Biochemist: The target is a DUF5655 domain-containing protein from Balneolaceae: MGTNEEALSTAIQKLRNNLSDIARVQEWADFMGYEDPKTFGEKFHQHYNVRPHRAMVYIRLKSVARYLRDPEDYSNHHIARVHSFPGEKALNNFTNYHTGYCPTDLKTMPEEQVHALLEKLGSKIRE

The starting nanobody, numbered sequentially along its chain, is: QVQLVESGGGLVQAGGSLRLSCAASGRTSDIEAMGWFRQAPGKERESVAAILLIVGTTHYADSVKGRFTISRDNSKNTVYLQMNSLKPEDTAVYYCAAKEEPESPEPEDYDYWGQGTQVTVSS

Predicted structure:
């Protein structure tokens, strides 16, 4: 119990390294060793000043944008798979819901615009 | 404990305009999104427009795109629905709704609802 705060400090990196396996807050809590997702959520909020869901959306969207803009030119099917989306439609719905942009738009817009969008989404997260 | 109060409904001729307002009060800091829904007699309630409050992303039903605009006054916790080029089929009770941050990434129902305001569009 005395080491839970150190475990929370690793939560963001744990998610980044496991985006293909962590789609829901309960799964994130499981990866962090929490039996009760409510306890994880409360301690996460105390540490990061946001609920886990908002942080998860931010981290996932940031990674999706990076993949979309990568010179390797990954397919949307591949991007969906590595980010725990069941398919390309789910990836498109995710980007459109949170940003108003489809994957093609996020790929092609100016870097400054993507940066500003991500800064707004992550503005309350205390890292 | 969020309270939502709508205003701005009424009777208008086809082709006219109305602006609905929704004022949110109480514990509003965790509200992720606000939106407008409508229900005509004998029909199911349907989503009209929504705004995500941090990024400002807006969403519209196909039937209102280009005619309705949702906006927010950040300093007042007020959301507006500007309704232009109104048609008789827009006649309905319009409800403001607010959604807290969910614990899951999937869409969930809205948590708080206003009492509704009647919009009637005559031909």
């Amino acid at each position: 119990m005395g080491t839970n705060e150190e475990a929370l400090s690793t939560a963001i990196q744990k998610l980044r390294n496991n985006l293909s396996d962590i789609a829901r807050v309960q799964e994130w809590a499981d990866f962090m060793g929490y039996e009760d997702p409510k306890t994880f959520g409360e301690k996460f909020h105390q540490h990061y000043n946001v609920r886990p869901h908002r942080a998860m959306v931010y981290i996932r969207l940031k990674s999706v944008a990076r993949y979309l803009r990568d010179p390797e030119d990954y397919s949307n099917h591949h991007i969906a798979r590595v980010h725990s989306f069941p398919g390309e439609k789910a990836l498109n719905n995710f980007t459109n819901y949170h940003t108003g942009y489809c994957p093609t738009d996020l790929k092609t817009m100016p870097e400054e615009q993507v940066h500003a969008l991500l800064e707004k989404l992550g503005s309350k997260i205390r890292e | 404990q969020v309270q939502l109060v709508e205003s701005g409904g009424g009777l208008v001729q086809a082709g006219g305009s109305l602006r609905l307002s929704c004022a949110a009060s109480g514990r509003t800091s965790d509200i992720e999104a606000m939106g407008w829904f409508r229900q005509a007699p004998g029909k199911e309630r349907e989503s009209v427009a929504a705004i995500l409050l941090i990024v400002g992303t807006t969403h519209y039903a196909d039937s209102v795109k280009g005619r309705f605009t949702i906006s927010r006054d950040n300093s007042k916790n007020t959301v507006y629905l500007q309704m232009n080029s109104l048609k008789p089929e827009d006649t309905a009770v319009y409800y403001c709704a607010a959604k807290e941050e969910p614990e899951s990434p999937e869409p969930e129902d809205y948590d708080y609802w206003g009492q509704g305001t009647q919009v009637t569009v005559s031909s």

All structures and effects on binding here are computed predictions, not measurements.

What does T57V/E103D do?

Structural biologist: The modelled interaction gets stronger, and both swaps are kept. In CDR2, Thr57 touches the target's His98 and Thr99 and hydrogen-bonds to the His98 backbone, while Val57 retains only the Thr99 contact. Neither Glu103 nor Asp103 in CDR3 has a steady partner, so the contacts don't explain the gain.

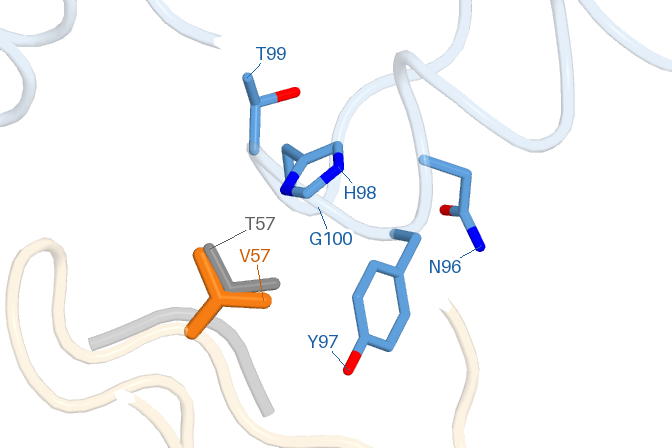
T57V beside target His98 and Thr99, with the old side chain gray, the new one orange and target residues blue. Throughout, dashed lines are the polar contacts of just the one model drawn; a bond that most other predictions lack is treated as absent in the text.

Biochemist: What about D103Y?

Structural biologist: It comes out far behind in the prediction and is dropped. Asp103 has no lasting contact to lose, yet with tyrosine the nanobody cannot be placed reliably. The ring may be hard to accommodate.

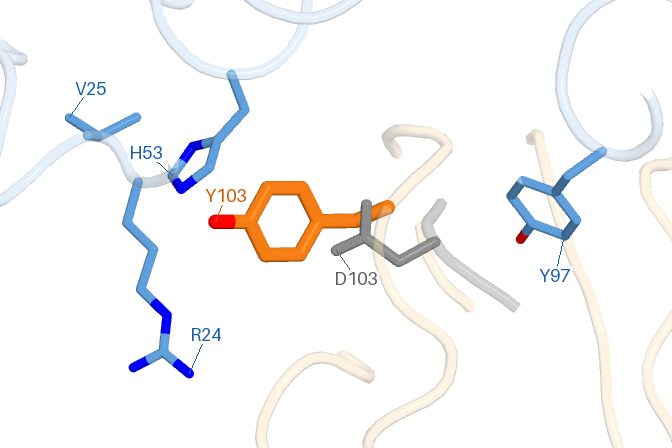
D103Y with target Arg24, Val25, His53 and Tyr97.

Biochemist: And E100W?

Structural biologist: That variant is much less likely to bind, by the model, so Glu100 stays. This CDR3 glutamate forms a salt bridge with target Arg51. Tryptophan removes the charge and adds bulk, either of which could explain why no convincing complex emerges.

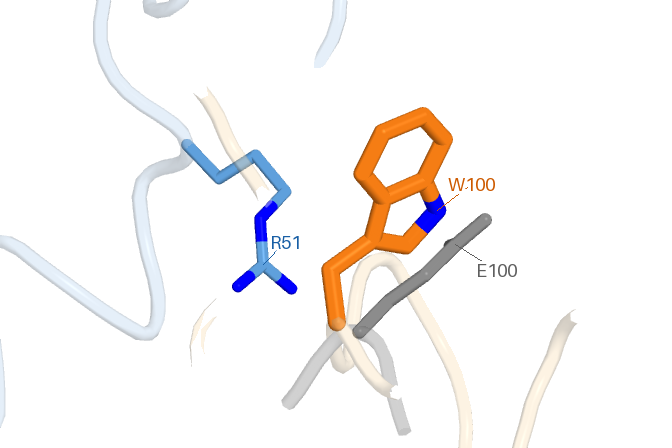
E100W beside target Arg51.

Biochemist: How does L52F/S104N fare?

Structural biologist: It is expected to reduce affinity sharply and is set aside. Leu52 in CDR2 rests against target Tyr97, while Ser104 in CDR3 has no regular partner. The variant's placement is uncertain. Phenylalanine might crowd the tyrosine, but either swap could be responsible.

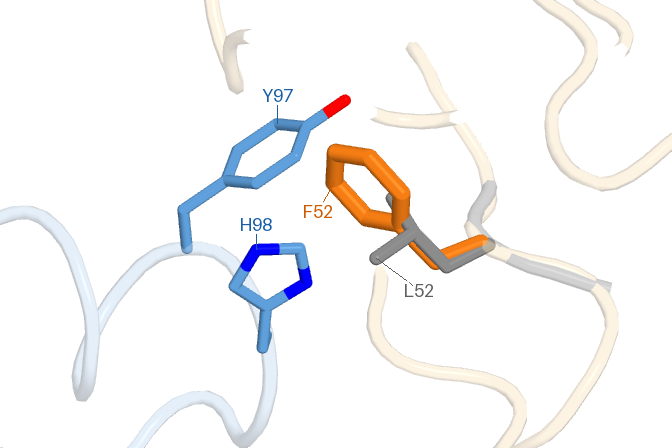
L52F laid onto the earlier pose, near target Tyr97 and His98.

Biochemist: What happens with H59A?

Structural biologist: The modelled interaction gets much weaker, so His59 remains. This CDR2 histidine lies against target Tyr97 and hydrogen-bonds to its backbone. A methyl group cannot replace that ring or its bond, probably why the model finds no dependable arrangement.

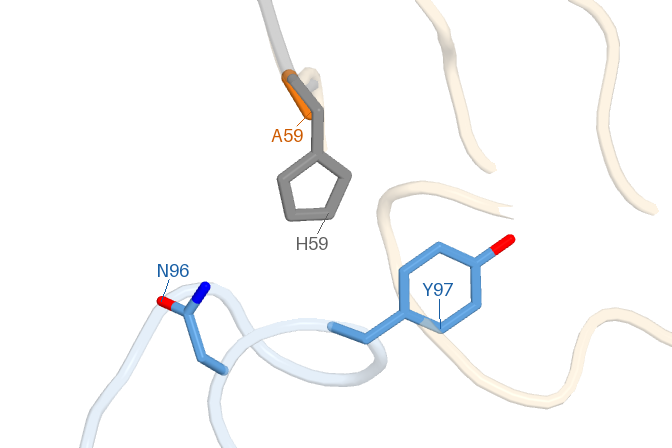
H59A laid onto the earlier pose, near target Asn96 and Tyr97.

Biochemist: And V57L/S104F?

Structural biologist: The pair is computed to be strongly unfavorable and is discarded. Beforehand, Val57 touches target Thr99 and Ser104 has no steady contact; afterward, the binding mode is unclear. Both side chains grow, so crowding at either is plausible.

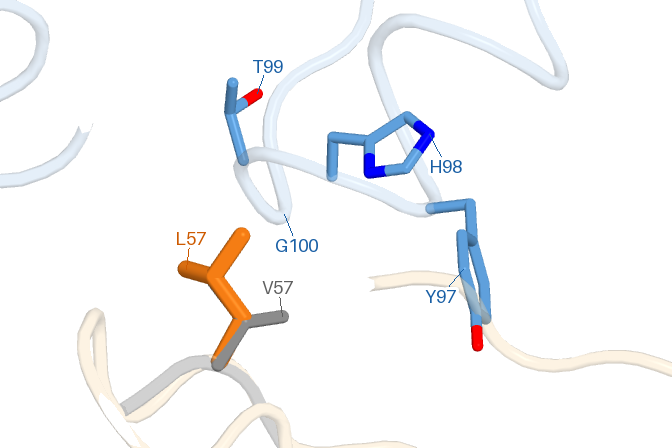
V57L laid onto the earlier pose, near target His98, Thr99 and Gly100.

Biochemist: What does I31T/S104G give?

Structural biologist: It comes out ahead in the prediction and becomes the best design so far. Position 31 in CDR1 has no steady partner either way, and Gly104 only grazes target Tyr97. Nearby, though, the nanobody's Lys99 and Asp103 backbone gain hydrogen bonds to Tyr97, and Pro102 meets target Val57, while Glu101 loses its packing against target Arg51 and His53. Glycine may let CDR3 settle differently, although its effect isn't isolated.

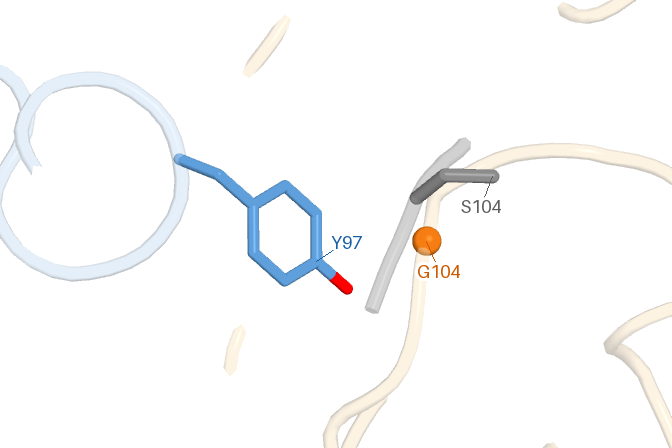
S104G beside target Tyr97.

Biochemist: What does D103Y do in this background?

Structural biologist: It is expected to reduce affinity, so Asp103 stays. The backbone hydrogen bond to target Tyr97 survives, and the ring adds contact with target His53. Those contacts don't explain the loss, but both tyrosine variants suggest that a small or acidic residue suits this position better.

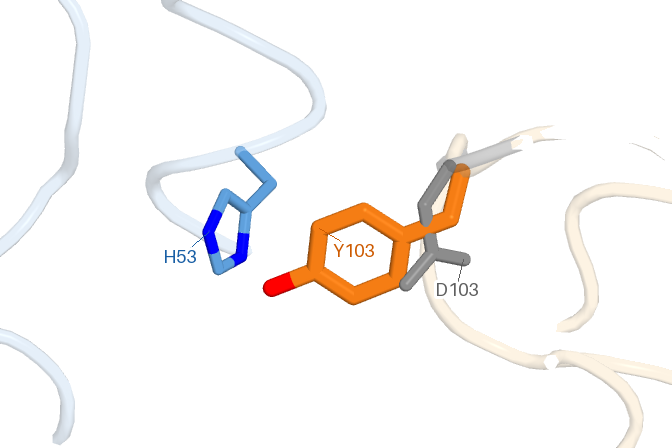
D103Y beside target His53.

Biochemist: How about D109F?

Structural biologist: The swap is computed to be favorable and carries forward. Neither aspartate nor phenylalanine at this CDR3 position consistently touches the target. An indirect effect on loop shape is possible, but the contacts offer no explanation.

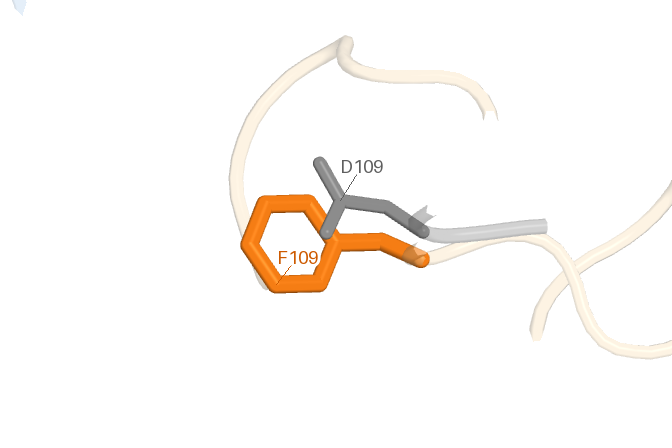
D109F, with no target residue close enough to draw.

Biochemist: And P102V?

Structural biologist: It falls far behind in the prediction and isn't kept. Pro102 nestles against target His53, Arg54 and Val57, whereas valine merely brushes His53, and the nanobody shifts. Its Glu32 trades a salt bridge with target Arg54 for hydrogen bonds to His53 and Tyr97, and its Ser29 and Ile54 lose target Lys124. Proline's rigid ring probably helps hold the loop in register.

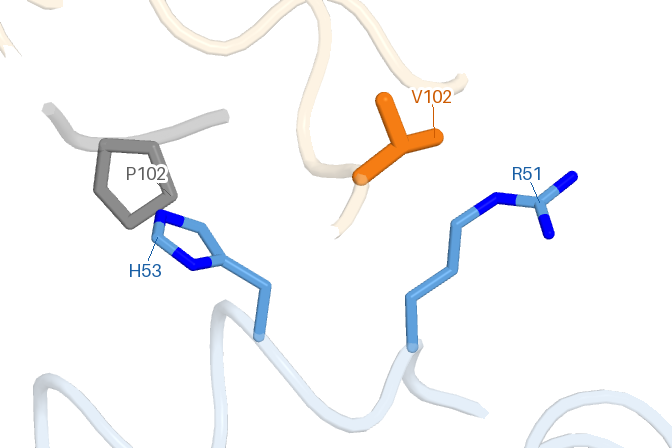
P102V near target Arg51 and His53, with the old binder laid onto the new pose.

Biochemist: What about S29D/E32L in CDR1?

Structural biologist: Binding becomes much less likely, by the model, and neither swap is retained. Position 29 loses its backbone hydrogen bond to target Lys124. Leu32 still touches target Arg54 but cannot form glutamate's salt bridge. The nanobody's Leu52 also loses target His98, and its Ile54 loses Arg54 and Lys124. The polar links may help seat CDR2, though the two swaps can't be separated.

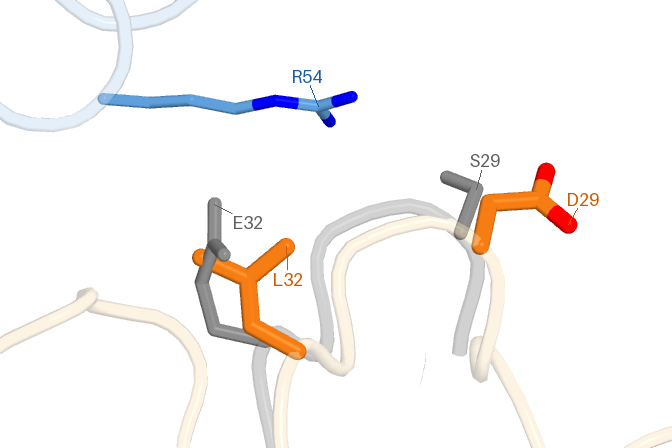
S29D/E32L with target Arg54.

Biochemist: How does V57Y compare?

Structural biologist: The modelled interaction is far weaker, so valine stays. Tyrosine keeps the contact with target Thr99 and also reaches Gly100, so more contact is no guarantee. Together with the leucine variant, this suggests a preference for a compact side chain.

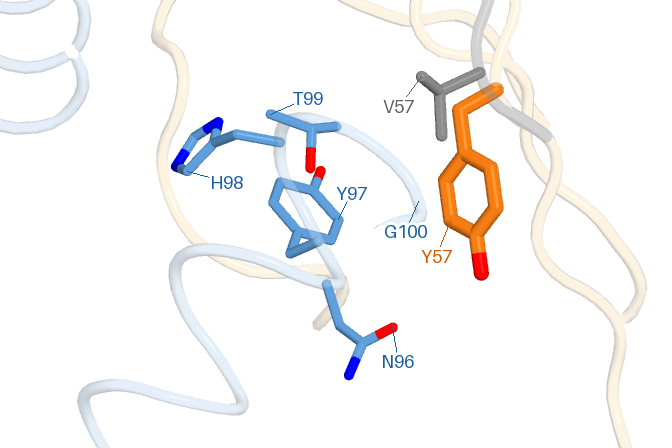
V57Y near target His98, Thr99 and Gly100.

Biochemist: And E101W/D103T?

Structural biologist: A large drop in affinity is expected, and the pair is rejected. In the best design so far, Glu101 forms a salt bridge with target Arg51, while Asp103 hydrogen-bonds to target His53 and, through its backbone, Tyr97. The variant has no trustworthy placement. Losing either carboxylate, or adding tryptophan's bulk, could be the cause.

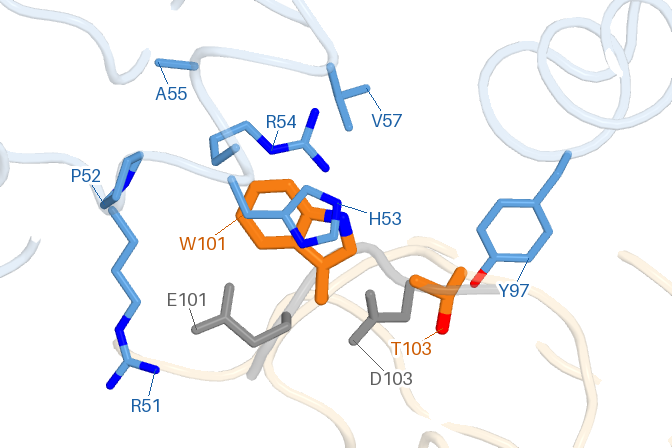
E101W/D103T laid onto the earlier pose, near target Arg51, His53, Arg54 and Tyr97.

Biochemist: What does K99A do?

Structural biologist: It is expected to enhance affinity and joins the best design so far. Lysine's hydrogen bond to target Tyr97 disappears, and alanine has no steady partner. The nanobody's Asp30 exchanges its salt bridge with target Arg51 for a hydrogen bond to His45, its Glu101 meets target His53, and its Pro102 leaves His53 and Arg54 for Tyr97. Removing a long, positive side chain may help CDR3 fit this arginine-bearing surface.

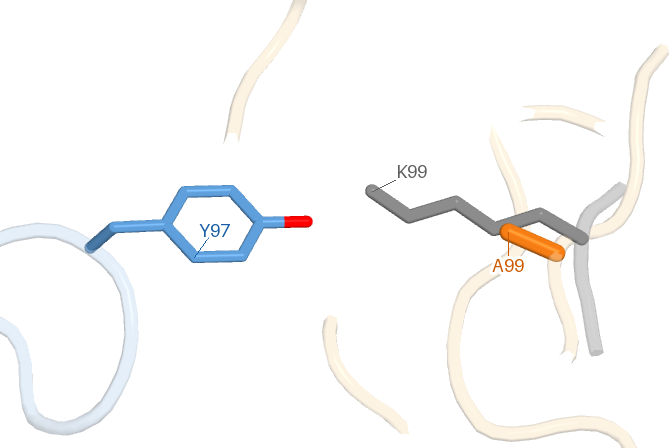
K99A beside target Tyr97.

Biochemist: How about I54L/P102T?

Structural biologist: It comes out behind in the prediction and isn't adopted. In CDR2, Ile54 touches target Arg54 and Lys124; leucine keeps Lys124 but trades Arg54 for Lys120 and Leu121. Thr102 preserves the contact with target Tyr97 and adds a hydrogen bond, while Asp103 stops leaning on target His53. Losing proline's rigidity would fit the P102V result, but leucine may contribute too.

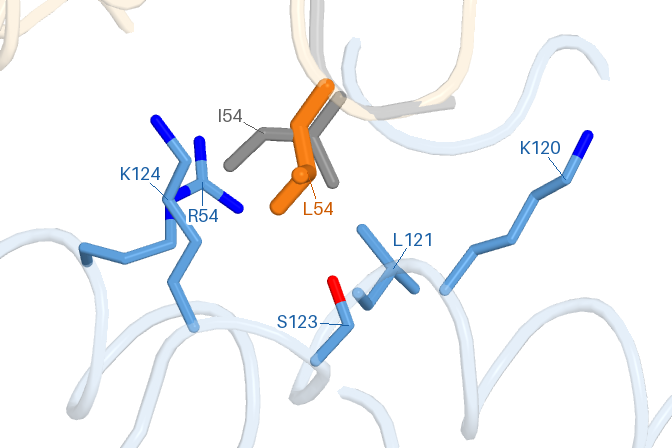
I54L among target Arg54, Lys120, Leu121 and Lys124.

Biochemist: Which design is best overall?

Structural biologist: The one carrying I31T/T57V/K99A/E103D/S104G/D109F comes out far ahead of the start in the prediction, with a confidently modelled interface: QVQLVESGGGLVQAGGSLRLSCAASGRTSDTEAMGWFRQAPGKERESVAAILLIVGVTHYADSVKGRFTISRDNSKNTVYLQMNSLKPEDTAVYYCAAAEEPDGPEPEFYDYWGQGTQVTVSS

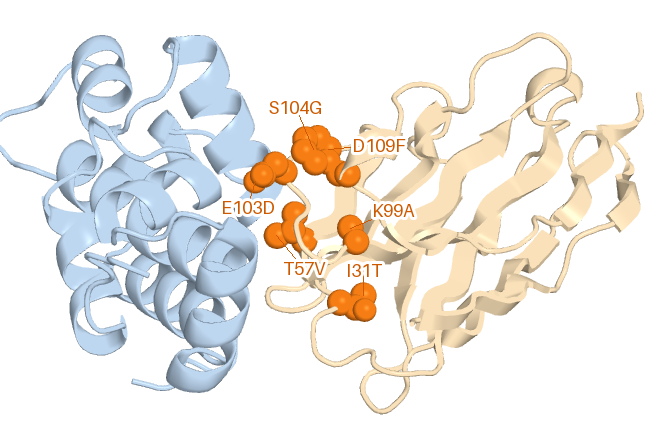
The final complex, with the target pale blue, the binder pale orange and side chains that differ from the start as orange spheres.

Biochemist: So what does this target want from a binder?

Structural biologist: The predictions favor acidic side chains facing its arginines: Glu32 for target Arg54, and Glu100 and Glu101 for target Arg51. Against the target's Tyr97 to Thr99 stretch, they favor aliphatic Leu52, compact Val57 and the hydrogen-bonding ring of His59. The nanobody's hydrophobic Ile54 and Val55 cover target Lys120, Leu121 and Lys124.

In CDR3, they favor rigid Pro102, small Ala99, and Asp103, which ends up hydrogen-bonding to target His53 and His98. Phe109 helps for unclear reasons, and Gly104 is supported only as part of a pair.

By the model, avoid extra bulk at binder positions 57 and 103, hydrophobic replacements for the salt-bridging glutamates, and the loss of His59 or Pro102.